# Mutating a nanobody against a Myxococcaceae carrier domain

The binder covers a mostly helical face of a carrier domain-containing protein from Myxococcaceae. Leucines, alanines and a phenylalanine form a nonpolar patch there, bordered by acidic side chains.

Target sequence: MDADAKFDEKVLSLLTATLPGPLKQTRITPELSLRKDLGIDSLGVAAFVFRLEDAFGIEIGDLVLAIDVARLDTVGDVLEVSRQIVARARATQGE

Starting nanobody (VHH): EVQLVESGGGLVQAGGSLRLSCVASGITIGDHVMAWYRQPPGNERDWVATIVDDMTRYADSVKGRFTVSRDNAKNTLYLQMNSLEPEDTATYYCWDVGNNIWGQGTLVTVSS

Every structure and binding effect described here is a computed prediction, and none is a measurement. Residues are numbered sequentially along each chain, without an antibody numbering scheme.

At the start, the binder's CDR2 lies across target A46, A47 and F50, CDR1 meets target L43, and CDR3 rests against target L65. Framework residues face target E59, G61 and D62. Each design is made from the best design so far and compared with it, and all mutations are in the binder.

## Design 1: G30D, D31Y, V52I, D53N

Binder G30 and D31 graze target L43, D53 grazes target L43 and A47, and V52 packs against target A46, A47 and F50. The four mutations are predicted to impair binding severely and are dropped. No reliable pose emerges, so the loss cannot be traced to any one of them.

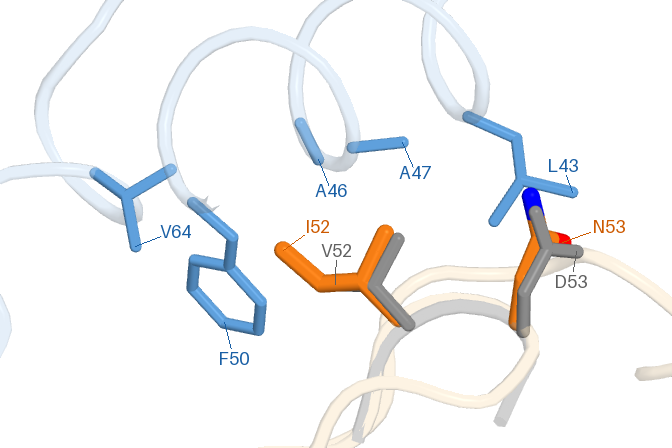
V52I and D53N near target L43, A46, A47 and F50, with old side chains gray, new ones orange and target residues blue. The close-ups each come from a single predicted structure, whose polar contacts are dashed; the discussion ignores those that don't recur across predictions.

## Design 2: D31S

Binder D31, in CDR1, makes only glancing contact with target L43. Serine is strongly disfavored by the calculation, and the starting sequence stays. The variant has no dependable placement, a result that so marginal a contact does not explain.

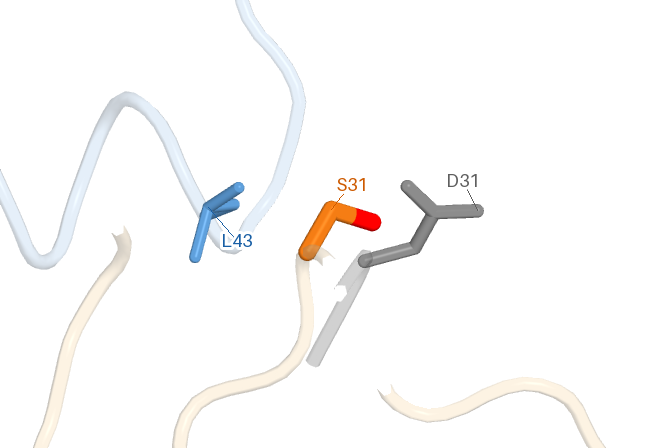
D31S beside target L43.

## Design 3: D53L

Binder D53 holds a carboxylate at the edge of target L43 and A47. Leucine is predicted to improve binding, making this the best design so far. The new side chain packs against target L43. It probably suits this nonpolar surface better than a charge, which prefers water or a polar partner.

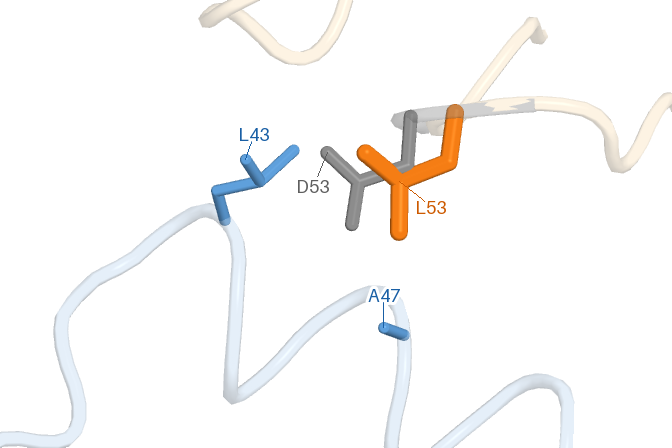
D53L with target L43 and A47.

## Design 4: V33I, T50A, V52P, R57E

Binder V33 contacts target L43, while T50 and V52 both meet target F50. Binder R57 lies against that ring, hydrogen-bonds to the same residue's backbone and forms salt bridges with target E53 and D54.

The set is expected to hurt badly and is discarded. No convincing pose is found. Glutamate facing two acids is a plausible cause, though proline could also distort CDR2.

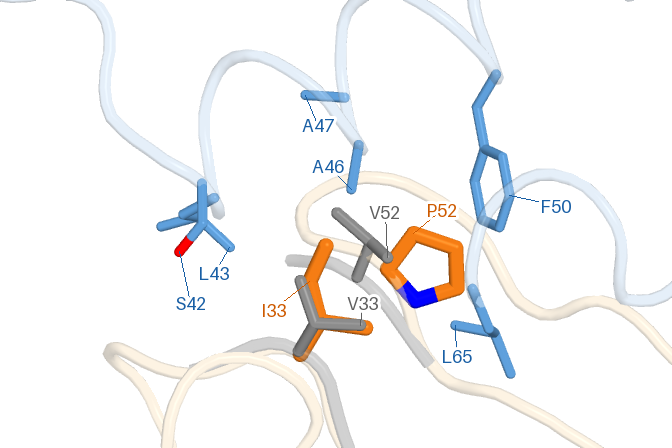
V33I and V52P near target L43, A46, A47 and F50.

## Design 5: V52L, L53E, M55I, R57H

Binder V52 and M55 share target A47 and F50, L53 covers target L43, and R57 pairs with target E53 and D54. The calculation disfavors this combination, so it is not kept.

The binder shifts. Its L52 and E53 reach target R51, the latter through a salt bridge, and I55 retains only target F50. Binder H57 touches that ring and hydrogen-bonds to target D54, while V97 leaves target L65. The new salt bridge may not make up for those lost with the arginine and for the disturbed packing.

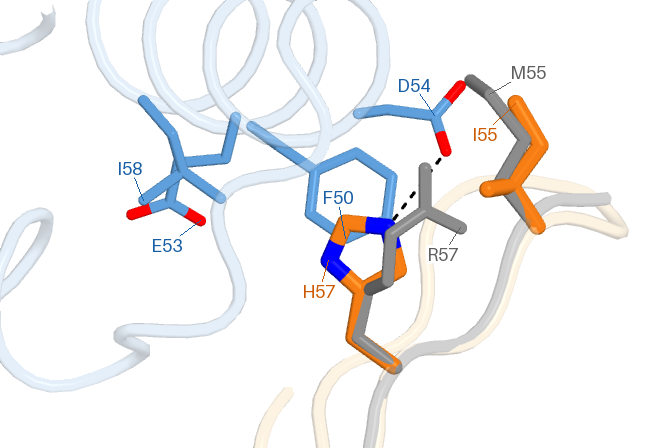
R57H and M55I with target F50, E53 and D54.

## Design 6: H32F, L53I, M55I, R57H

Binder H32 brushes target L43, and L53 packs against it. Binder M55 and R57 both meet target F50, with R57 also bridging to the neighboring acids. A large predicted impairment of binding rules this set out. It has no reliable pose. M55I and R57H also appear in design 5, which makes them suspects, but neither is isolated.

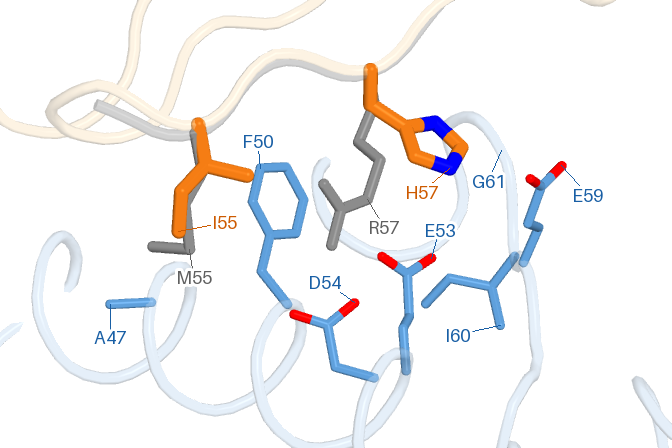
R57H and M55I near target A47, F50, E53 and D54.

## Design 7: D31S

Binder D31 still skims target L43, now in a sequence carrying L53. Serine is expected to leave binding about the same and is not adopted here. It skims the same leucine. The contrast with design 2 suggests that a mutation's effect depends on the rest of the binder, perhaps because L53 steadies the interface.

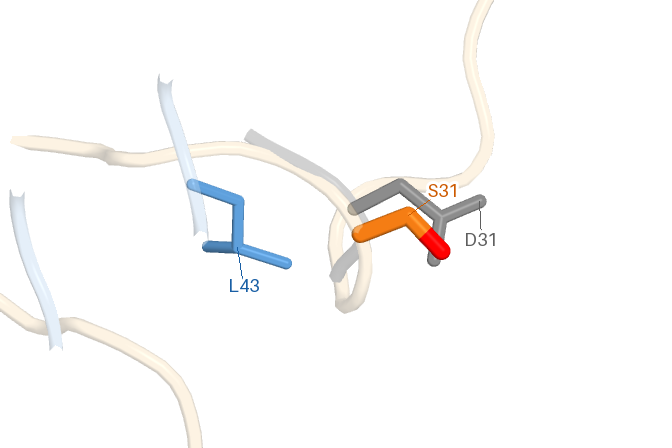
D31S next to target L43.

## Design 8: D31F, V97A

Binder D31 is at the fringe of target L43, and V97 in CDR3 packs against target L65. The pair is expected to hurt and is set aside. F31 still only grazes its target neighbor, while A97 has no lasting contact. Lost packing on target L65 is the likelier cause, though the mutations are not separated.

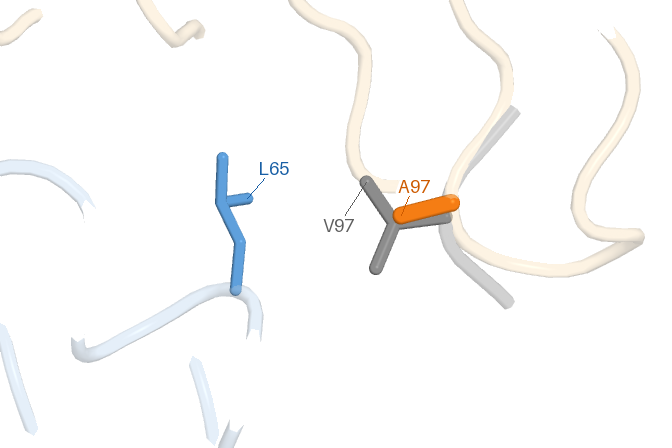
V97A beside target L65.

## Design 9: T28I, D31S, V33I, T50I

Binder T28 has no persistent target contact, D31 brushes target L43, V33 packs against that leucine, and T50 meets target F50. The calculation favors these mutations, and all four carry forward.

I33 now spans target L43 and A46, and I50 reaches target D62 and L65 as well as F50, although binder Y37 loses its packing on L65. I28 and S31 add no contacts. Fuller nonpolar packing by the isoleucines at 33 and 50 is a reasonable explanation, but the credit belongs to the group.

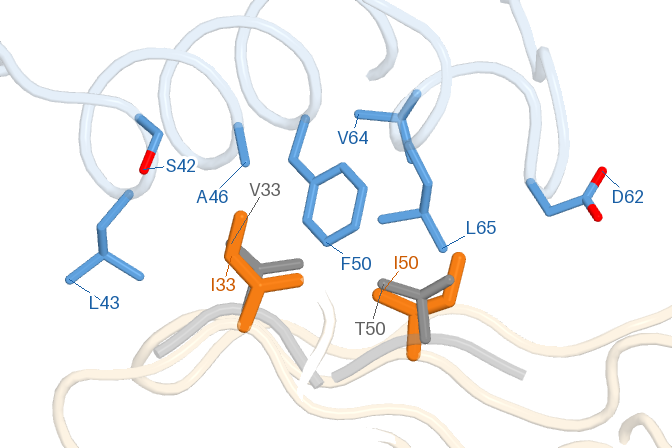
V33I and T50I with target L43, A46, F50, D62 and L65.

## Design 10: V97Y

Binder V97 sits against target L65. Tyrosine is predicted to impair binding sharply, so valine stays. The variant lacks a trustworthy pose, and the ring may be too bulky for the site. Taken with design 8, this suggests a preference for a medium-sized nonpolar side chain.

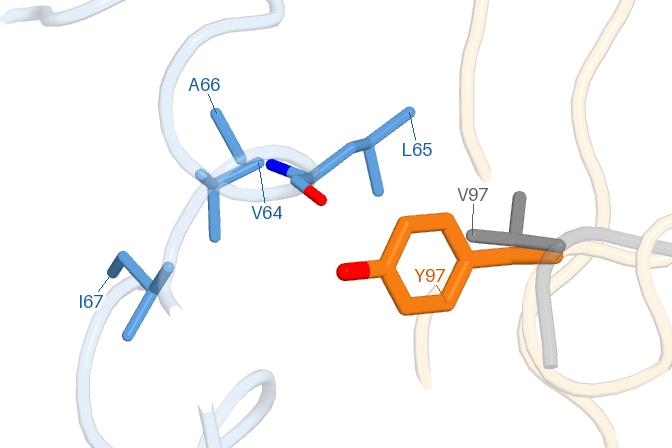
V97Y near target V64, L65, A66 and I67.

## Design 11: I50F, V52R, L53N, M55F

Binder I50, V52 and M55 surround target F50, and L53 rests on target L43. Replacing all four is expected to hurt greatly, and none of the changes is retained. No credible pose remains. Added bulk and polarity could both upset this closely packed stretch.

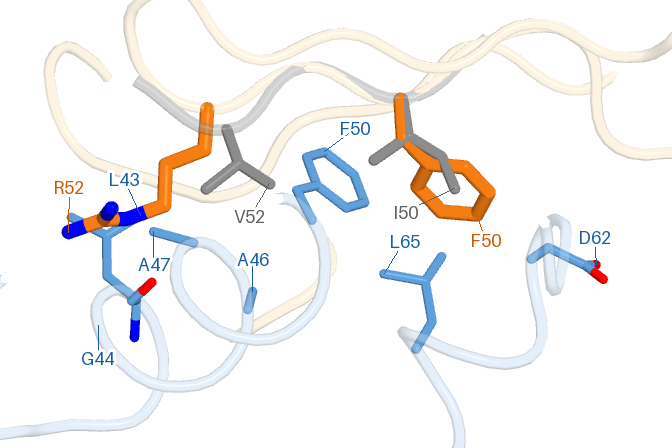
I50F and V52R near target L43, A46, A47, F50 and L65.

## Design 12: V52R

Binder V52 lies over target A46, A47 and F50. Arginine alone is heavily disfavored by the calculation and is rejected. The binder finds no dependable placement, probably because a long, charged side chain fits poorly where valine sits close against two alanines. This mutation could by itself account for design 11.

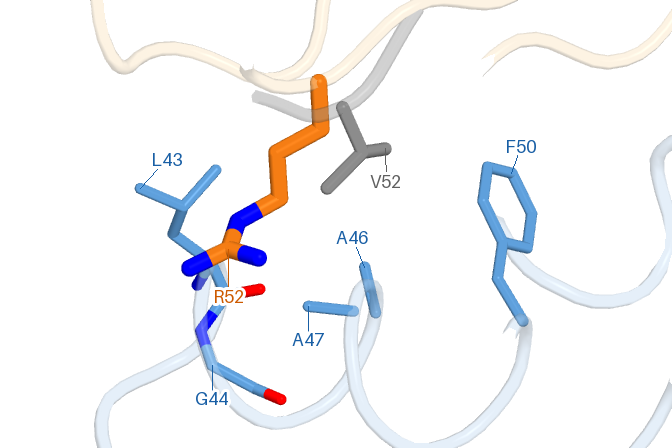
V52R near target L43, A46, A47 and F50.

## Design 13: R57W

Binder R57 combines packing on target F50, a hydrogen bond to its backbone, and salt bridges to target E53 and D54. With tryptophan, binding is predicted to be severely impaired, so arginine stays. There is no reliable pose to inspect. An indole offers packing surface but no positive charge, and the likely importance of that charge also fits the glutamate and histidine variants.

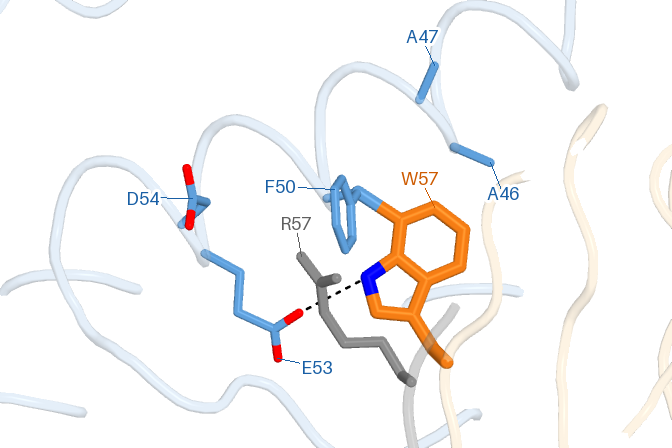
R57W with target F50, E53 and D54.

## Design 14: G30Q, G98N

Neither binder G30 in CDR1 nor G98 in CDR3 holds a steady target contact at this stage. Together the mutations are expected to help, and this becomes the best design so far.

N98 hydrogen-bonds to target S42, and Q30 lightly touches target L43. An amide is a natural partner for serine, so the new bond may explain the gain. Replacing glycines could also stiffen the loops, and neither mutation is tested alone.

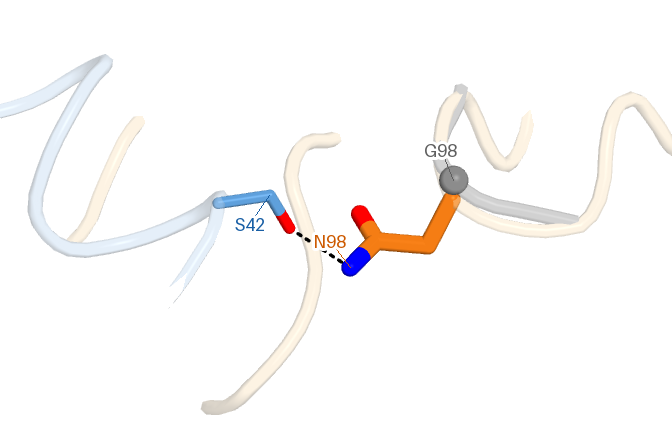
G98N with target S42.

## Design 15: I33V, I50L, L53N, N98K

Binder I33 and L53 cover target L43, I50 spans target F50, D62 and L65, and N98 bonds to target S42. The calculation strongly disfavors the set, which goes no further. No convincing pose is obtained. Several contacts are disturbed at once, so their separate costs are unknown.

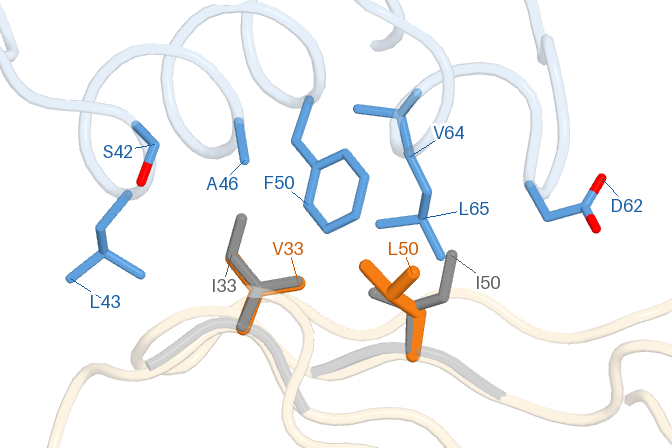
I50L and I33V near target L43, A46, F50, D62 and L65.

## Design 16: S31D, M55L

Binder S31 grazes target L43, while M55 now packs against target A47, F50 and R51. This pair is predicted to impair binding substantially and is dropped. D31 keeps the light contact, and L55 keeps target A47 and F50 but loses R51. Leucine's shorter reach may matter, although the restored aspartate could contribute.

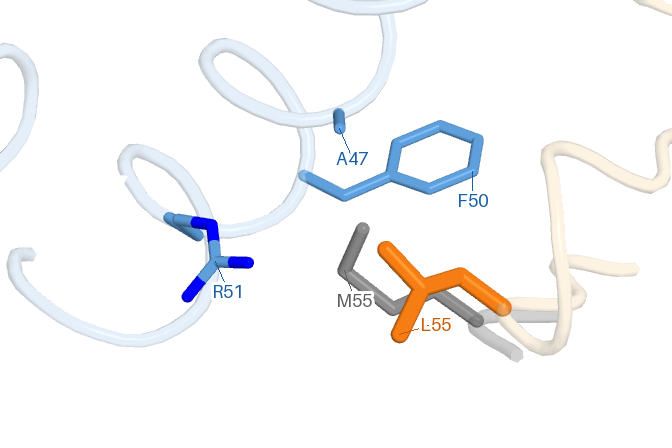
M55L with target A47, F50 and R51.

## Design 17: I33Y

Binder I33 fits against target L43 and A46. Tyrosine is expected to hurt considerably, and isoleucine is kept. The variant cannot be placed with confidence. A site that accepts valine and isoleucine probably lacks room for a large ring.

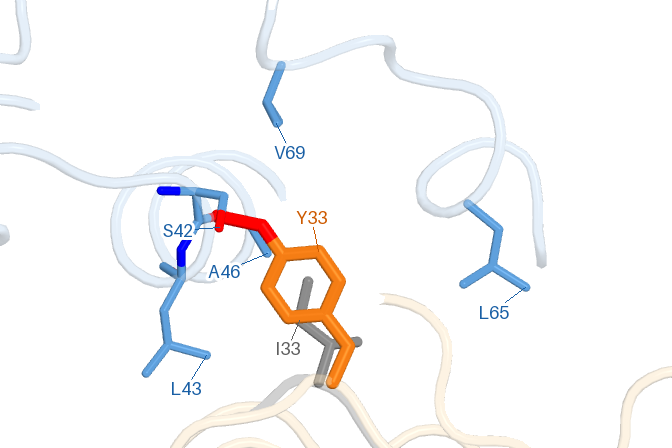
I33Y near target S42, L43, A46 and L65.

## Design 18: M55F

Binder M55 runs along target A47, F50 and R51. Phenylalanine is strongly disfavored by the calculation, so methionine remains. F55 touches the same residues, so the contacts alone do not explain the loss. Methionine's flexible, unbranched chain may fit better than the ring or the branched side chains tried earlier.

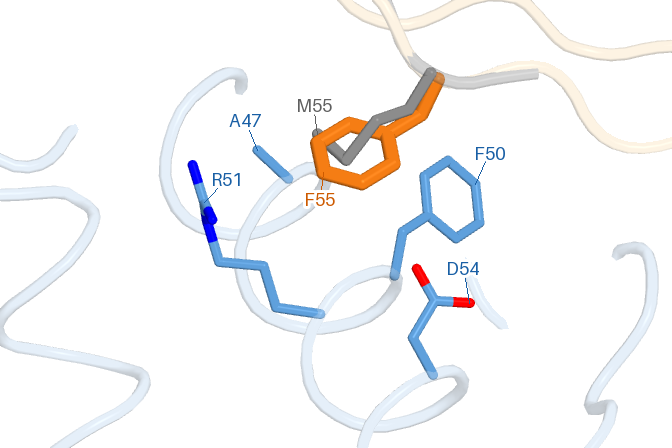
M55F with target A47, F50, R51 and D54.

## The resulting binder

Design 14 is the best overall, carrying T28I, G30Q, D31S, V33I, T50I, D53L and G98N. It is predicted to bind far better than the starting nanobody, and its modelled interface is moderately confident.

Final sequence: EVQLVESGGGLVQAGGSLRLSCVASGIIIQSHIMAWYRQPPGNERDWVAIIVLDMTRYADSVKGRFTVSRDNAKNTLYLQMNSLEPEDTATYYCWDVNNNIWGQGTLVTVSS

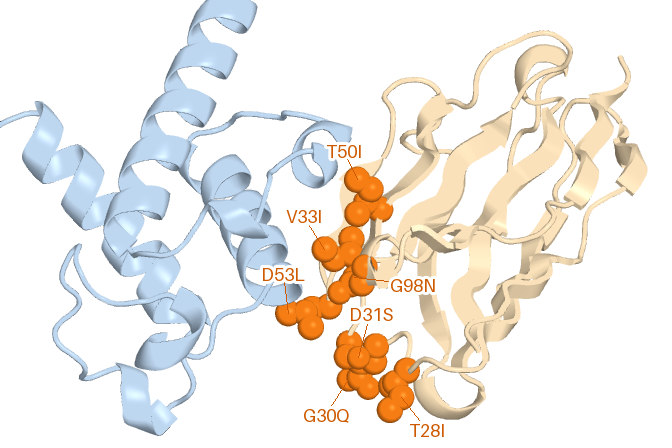
The whole final complex, with the target pale blue, the binder pale orange and side chains that differ from the start as orange spheres.

## What this target wants from a binder

The predictions favor aliphatic side chains of moderate size across target L43, A46, A47, F50 and L65. In the binder, these are I33, I50, V52, L53, M55 and V97, with W95 also resting on target L65. The single-mutation evidence for a gain is clearest for leucine at 53, while the isoleucines are supported only as part of a group.

Around that patch, the predictions favor specific polar partners. Binder R57 serves target F50, E53 and D54 at once, and N98 offers a hydrogen bond to target S42. In the framework, Y37 bonds to target D62, W47 packs on target G61 and D62, and K63 pairs with target E59. Binder D60 sits near that same acid, a possible repulsion. These framework positions are untested.

The calculations argue against aromatic rings at binder positions 33, 55, 57 and 97, arginine at 52, and aspartate at 53. Trimming V97 to alanine also appears unfavorable. Overall, they favor filling the nonpolar patch without crowding it, while keeping arginine against the acidic rim.